An aspartate on a strand of the target, a bacterial SnoaL-like domain-containing protein, marks a polar site into which the starting nanobody extends a CDR3 arginine. Other CDR3 residues meet neighbouring strands and a helix, while CDR1 and CDR2 lie against a target loop.

Target sequence: MLDAEKRALIERYVRAYNDFNVDAMLATLAPDIRFENYAGEQLTVDSDGIDAFRRLAEQAAAHFRQREQRLLSVSIGPKAALTRVAYRGVLAGPSGDYRSGTVIELEGTTEFTFASGLIAKIVDCS

Starting nanobody: QVQLVESGGGLVQAGGSLRLSCAASRSDVVLPSMGWYRQAPGKQRELVADIENPDNINYADSVKGRFTIARDNAKNTAYLQMNSLKPEDTAVYYCNAERLGRGVGNLWGQGTQVTVSS

Co-folded model of the target and the binder:
């Protein structure tokens, strides 16, 4: 894949995330997509395949009435792309002991790996 | 980076008490649930207690009436008060929290040893 194609795919995925459009997110992904999330060095989520990813994406979307991953940087390498993001989300309803409207603000990274013109692996670290 | 830090473990005689604490390294994270699991040598890790809020608390049957879980969301800290300790409570106790960010994930502490001697 050309660097411009990798960037366009990342931007499509992020736009879909921000629009709460899970179907559009999945359209950027390989059927055998692997997803990992880290808090520091600790693996906190590990999923394999498009069906598992859909369930995670729908679960995440349901928590928020507003959310945004804003790309701070995009670094395209031969095997992978690394992005830095500013994240902001507003809770749609109460969650645990947190009230509706609670704002979450975080910075994080995402590493994207590509295969066959699609995103094949996502590694989030926040 | 967010981490869970446990404290309060140690050696205690049967019938004694310990209070475990688990603090998130950052107060600006959202943790919908916090709790404790334990693992004795050669056994599977098991739930001890978890708390979302004061109205949604779960305990393992083996600890009901002896252990009390509470949380302080301002400090992102959970507490486990362990009373009437028995030798069978001997285990490594792991703090666990659900973290809400770009998605939902689970955080684990490194564990704290609790040893109850007869």
């Amino acid at each position: 894949m050309l660097d411009a194609e990798k960037r366009a795919l990342i931007e499509r995925y992020v736009r879909a995330y921000n629009d709460f459009n899970v179907d559009a997110m999945l359209a950027t992904l390989a059927p055998d997509i692997r997803f990992e999330n880290y808090a520091g060095e600790q693996l906190t989520v590990d999923s394999d395949g498009i069906d598992a990813f859909r369930r995670l994406a729908e679960q995440a979307a349901a928590h928020f009435r507003q959310r945004e991953q804003r790309l701070l940087s995009v670094s395209i390498g031969p095997k992978a792309a690394l992005t830095r993001v500013a994240y902001r989300g507003v809770l749609a309803g109460p969650s645990g002991d947190y009230r509706s409207g609670t704002v979450i603000e975080l910075e994080g990274t995402t590493e994207f790996t590509f295969a066959s013109g699609l995103i094949a692996k996502i590694v989030d670290c926040s | 980076q967010v981490q869970l830090v446990e404290s309060g473990g140690g050696l205690v005689q049967a019938g004694g008490s310990l209070r475990l604490s688990c603090a998130a390294s950052r107060s600006d994270v959202v943790l919908p649930s916090m709790g404790w699991y334990r693992q004795a040598p050669g056994k599977q890790r098991e739930l001890v207690a978890d708390i979302e809020n004061p109205d949604n608390i779960n305990y393992a049957d083996s600890v009901k009436g002896r252990f009390t879980i509470a949380r302080d969301n301002a400090k992102n800290t959970a507490y486990l008060q362990m009373n009437s300790l028995k030798p069978e409570d001997t285990a490594v106790y792991y703090c666990n929290a659900e973290r809400l960010g770009r998605g939902v994930g689970n955080l684990w502490g490194q564990g704290t040893q609790v040893t109850v001697s007869s």

All structures and effects on binding come from computational prediction, not measurement. Each round makes changes to the parent, the best nanobody so far.

Round 1 changes leucine 31 to methionine and leucine 107 to serine, and the modelled interface deteriorates. In CDR1, residue 31 keeps its backbone hydrogen bond to target Tyr98, while residue 107 in CDR3 stays peripheral. The cost may be indirect, as binder Leu100 loses its packing against target Phe64 and Ile104.

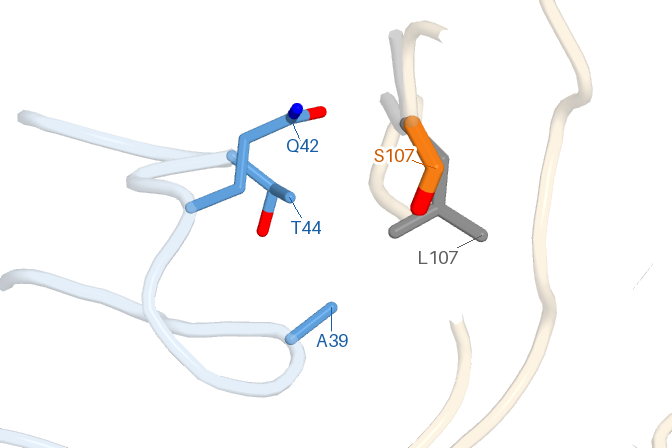
Leucine 107 to serine, with the old side chain in gray, the new in orange, and target Ala39, Gln42 and Thr44 in blue. Each close-up shows one of several predicted models, with close polar atoms joined by dashes; the discussion ignores those that don't recur across predictions.

In round 2, valine 30 to isoleucine and arginine 102 to glycine give a large predicted loss. The parent's Arg102 forms a salt bridge with target Asp124, hydrogen-bonds to Gln69, Thr110 and Ser126, and lies against Val85 and Tyr87. Glycine has no side chain to do this, which probably explains why the variant cannot be placed reliably, although Ile30 may contribute.

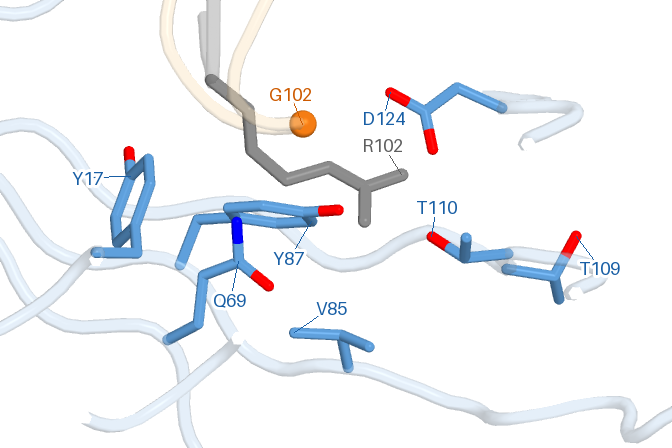
Arginine 102 to glycine, with target Gln69, Tyr87, Thr110 and Asp124.

Round 3, glutamate 52 to threonine with glycine 105 to leucine, is predicted to destabilize the complex severely. No dependable binding mode emerges. Binder Glu52 only grazes target Gly96 and Asp97, as binder Gly105 does target Thr44 and Val45, so the old contacts do not explain the result.

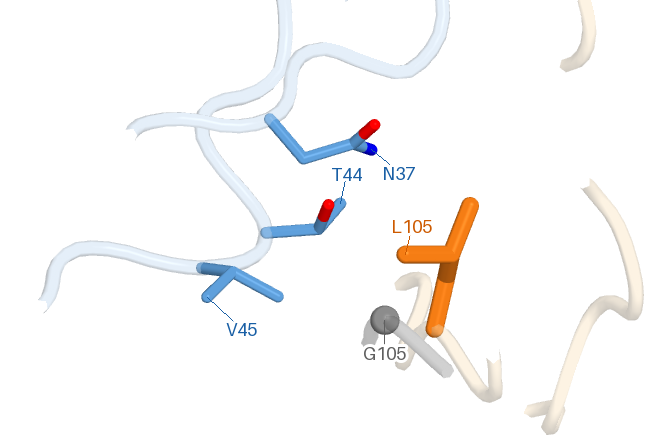
Glycine 105 to leucine, beside target Asn37, Thr44 and Val45.

With glycine 101 to tyrosine and arginine 102 to alanine in round 4, the modelled interface deteriorates sharply. The nanobody's placement becomes uncertain. Alanine cannot pair with target Asp124, and tyrosine may crowd the space beside target Phe64, Tyr87 and Leu106.

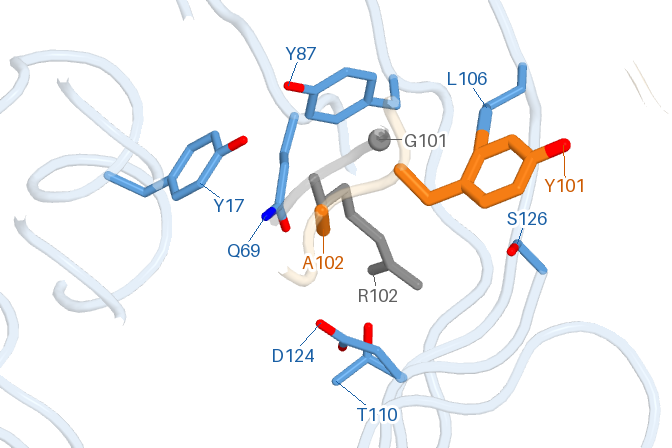
Arginine 102 to alanine and glycine 101 to tyrosine, with target Tyr87, Leu106 and Asp124.

Round 5 combines arginine 99 to glycine with arginine 102 to tyrosine, for a large predicted loss. The changes remove both the side chain that bonds to the backbone of target Ser126 and the charge facing target Asp124. No convincing complex forms, suggesting that aromatic bulk is a poor substitute for arginine in the polar site.

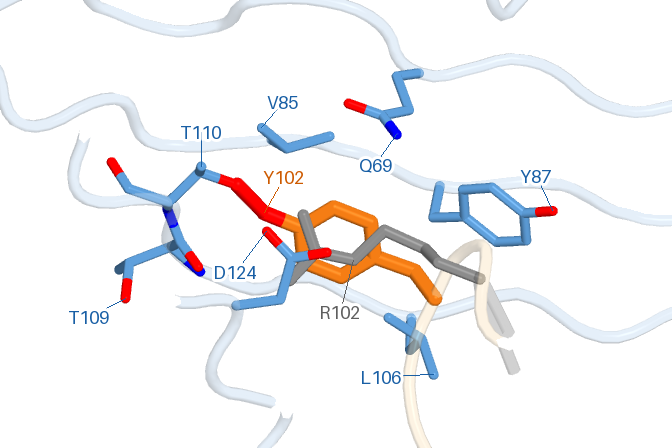
Arginine 102 to tyrosine, among target Gln69, Val85, Tyr87 and Asp124.

Arginine 99 to tyrosine and valine 104 to tyrosine, in round 6, are predicted to destabilize the complex. Binder Tyr99 rests on target Ala39 instead of bonding to Ser126, and binder Asn106 loses its backbone hydrogen bond with target Thr44. The new Tyr104 meets the same target helix residues as valine, Gln59 and His63, so its bulk finds no new partner.

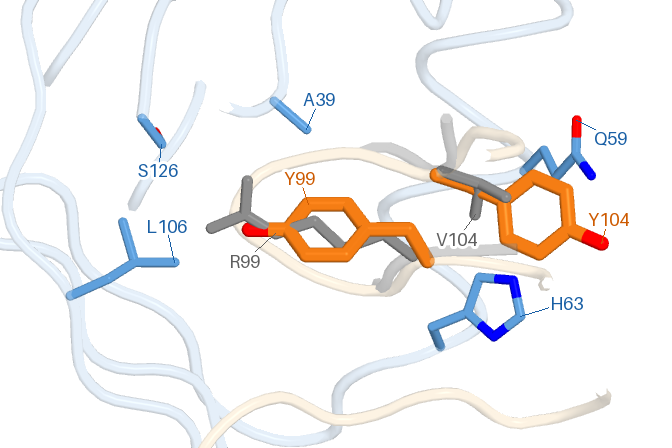
Valine 104 to tyrosine and arginine 99 to tyrosine, with target Ala39, Gln59, His63 and Ser126.

Round 7 changes asparagine 53 to serine and glycine 103 to valine, and the modelled interface improves. Where glycine merely brushed target Ala60, Val103 packs against target strand residues Phe35 and Asn37. In CDR2, Ser53 gives up a hydrogen bond to the backbone of target Gly96. The added packing plausibly outweighs that loss, though the changes are not tested separately. Both enter the new parent.

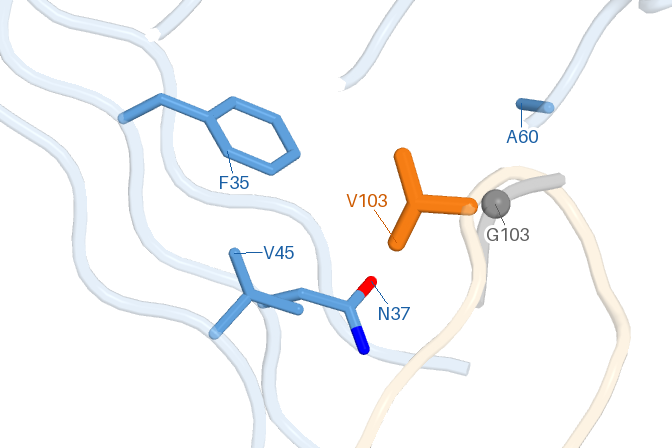
Glycine 103 to valine, with target Phe35, Asn37, Val45 and Ala60.

In round 8, arginine 99 to glycine and arginine 102 to leucine bring a large predicted loss. The variant has no reliable docked position. Leucine can mimic the hydrocarbon stem of arginine but not its charged tip, presumably leaving target Asp124 and its polar neighbours unsatisfied.

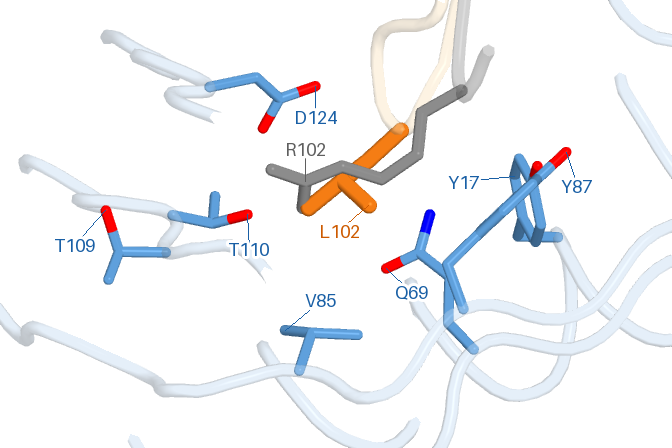
Arginine 102 to leucine, with target Tyr17, Gln69, Tyr87 and Asp124.

Round 9 pairs proline 32 to tyrosine with glycine 101 to arginine and is predicted to destabilize the complex greatly. In the parent, Pro32 sits against target Ser95, and Gly101 faces a largely hydrophobic patch. Either larger residue might fit poorly, but the variant's placement is too uncertain to tell.

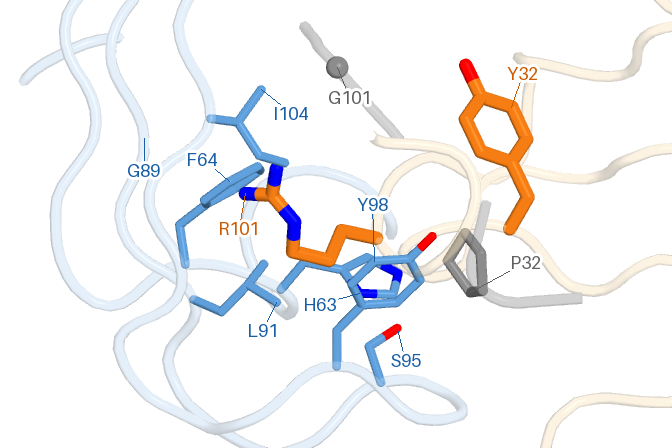
Glycine 101 to arginine and proline 32 to tyrosine, overlaid on the parent's pose near target Phe64, Ser95 and Tyr98.

Glutamate 52 to lysine and serine 53 to asparagine leave the modelled interface about level in round 10. Binder Asn53 recovers its contacts with target Gly96 and Asp97, and binder Lys52 bonds to Asp97 backbone to backbone. These extra contacts bring no evident benefit, and the parent is retained.

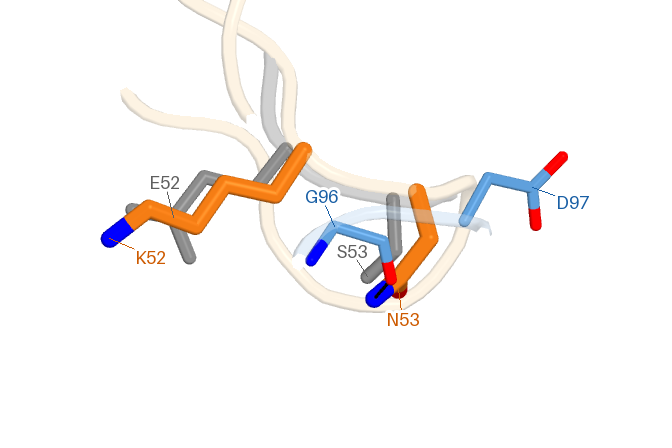
Glutamate 52 to lysine and serine 53 to asparagine, beside target Gly96 and Asp97.

Round 11, serine 53 to tyrosine with glycine 101 to isoleucine, yields a predicted loss. Tyr53 gains packing against target Ser95 and Gly96, and Ile101 against target Leu106 and Ser126. However, the nanobody's framework residues Asn73 and Asn76 lose their hydrogen bonds to target Asp97 and Tyr98, suggesting that the added bulk shifts the binder.

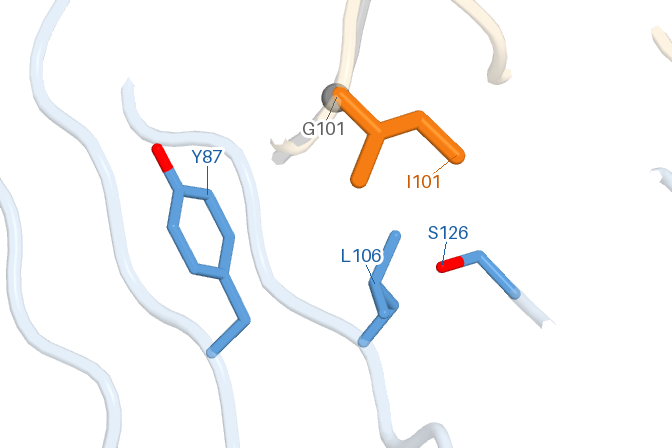
Glycine 101 to isoleucine, with target Tyr87, Leu106 and Ser126.

When round 12 changes arginine 102 to valine and asparagine 106 to alanine, the modelled interface deteriorates. Ala106 preserves the backbone bond with target Thr44. Val102 keeps a foothold against target Tyr17 and Tyr87, but the salt bridge and surrounding hydrogen bonds are gone, the likely source of the cost.

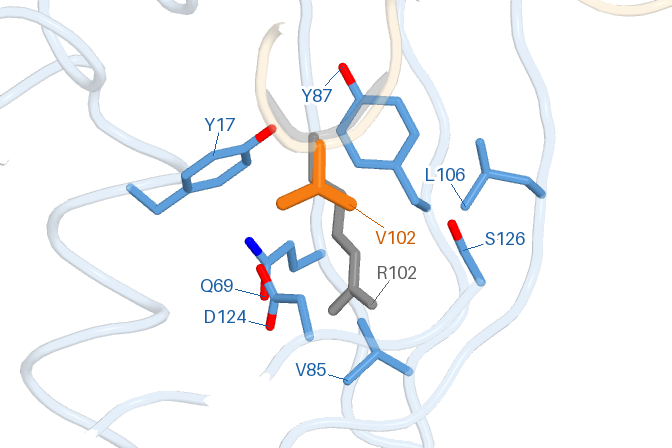
Arginine 102 to valine, among target Tyr17, Gln69, Tyr87 and Asp124.

In round 13, arginine 99 to lysine and leucine 107 to valine make little predicted difference. Lysine maintains the bond to the backbone of target Ser126, and Val107 remains at the margin. The bond between binder Asn106 and target Thr44 disappears without apparent penalty. Neither change is carried forward.

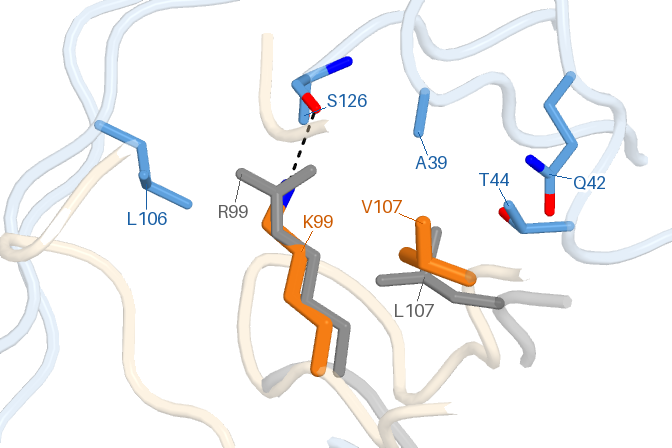
Arginine 99 to lysine and leucine 107 to valine, with target Ala39, Gln42, Thr44 and Ser126.

Leucine 31 to proline and glycine 101 to leucine, in round 14, are predicted to destabilize the complex. Proline, which lacks an amide hydrogen, loses the backbone bond to target Tyr98. Leu101 reaches target Tyr87 and Leu106, but the adjacent binder Arg102 loses its backbone bond to target Tyr17. Either disruption could be responsible.

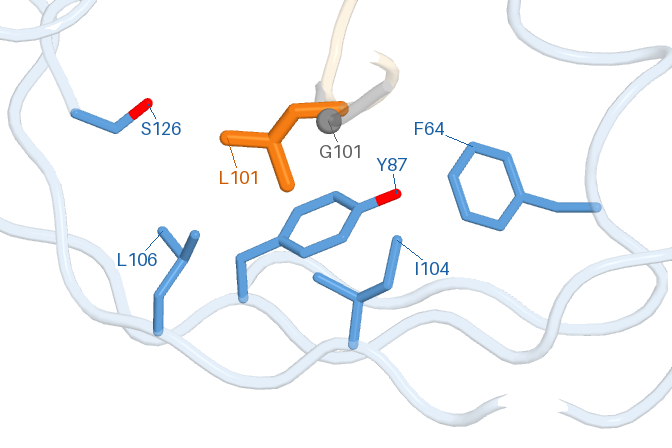
Glycine 101 to leucine, with target Phe64, Tyr87 and Leu106.

Round 15 changes glycine 101 to leucine and valine 104 to threonine, with a predicted loss. Thr104 trades packing against target Gln59 for a hydrogen bond to His63, and Leu101 contacts target Leu106 and Ser126. Binder Arg102 again loses its bond to target Tyr17, hinting that a side chain at position 101 displaces its neighbour.

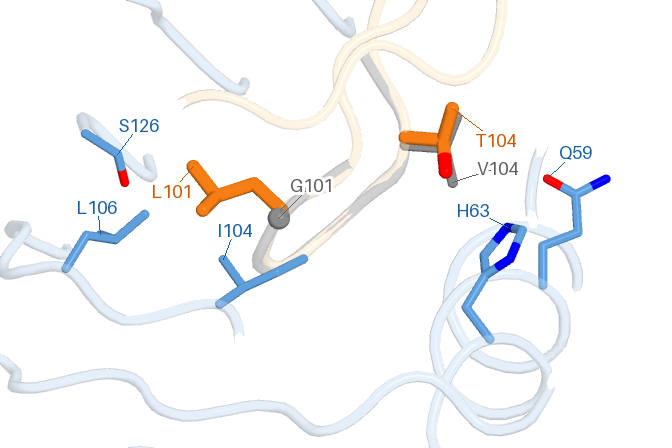
Glycine 101 to leucine and valine 104 to threonine, with target Gln59, His63, Leu106 and Ser126.

In round 16, leucine 31 to phenylalanine and arginine 99 to tyrosine produce a predicted gain. Phe31 keeps the backbone bond to target Tyr98. Tyr99 leaves target Ser126 to hydrogen-bond with Asn37 and Thr44, and binder Arg26 takes over the Ser126 backbone. Binder Gln3 and Asp28 add packing against target Ala39 and Leu106, respectively. Tyr99 made no such bonds in round 6, so its value probably depends on the surrounding sequence. Both changes are kept.

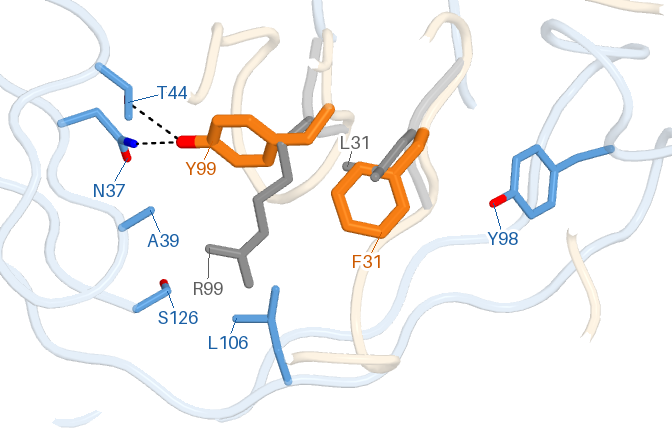
Arginine 99 to tyrosine and leucine 31 to phenylalanine, with target Asn37, Thr44, Tyr98 and Ser126.

The best design overall carries Phe31, Ser53, Tyr99 and Val103. It shows a large predicted gain over the start, with moderate confidence in its modelled interface.

Final nanobody: QVQLVESGGGLVQAGGSLRLSCAASRSDVVFPSMGWYRQAPGKQRELVADIESPDNINYADSVKGRFTIARDNAKNTAYLQMNSLKPEDTAVYYCNAEYLGRVVGNLWGQGTQVTVSS

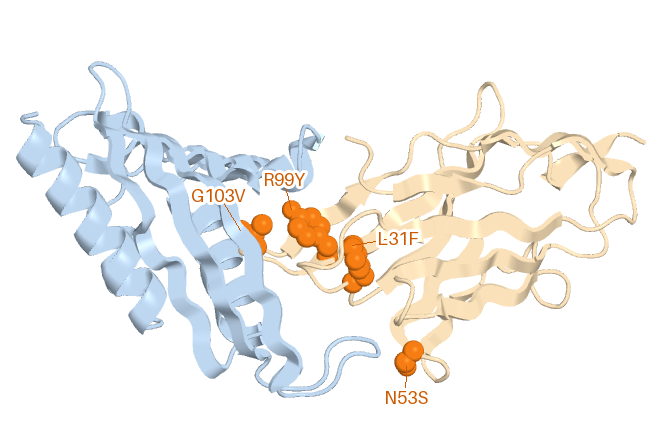
The final complex, with the target in pale blue, the binder in pale orange and side chains that differ from the start as orange spheres.

The predictions favor a binder anchored by arginine at position 102, whose charge and hydrogen-bond donors suit target Asp124, Gln69, Thr110 and Ser126. Around it they favor aliphatic packing: Leu100 against target His63, Phe64 and Ile104, Val103 against target Phe35 and Asn37, and Val104 against target Gln59. Tyrosine at binder position 99, bonded to target Asn37 and Thr44, is favored in combination with Phe31. The backbone at position 31 and framework Asn73 and Asn76 hold the target's Asp97–Tyr98 loop.

Because every change was made in a pair, the cautions are inferences. The predictions argue most consistently against replacing binder Arg102 or putting a bulky residue in place of Gly101, even when it adds contacts. On thinner evidence, they also disfavor proline at binder position 31, tyrosine at 32, tyrosine or threonine at 104, and threonine at 52 together with leucine at 105.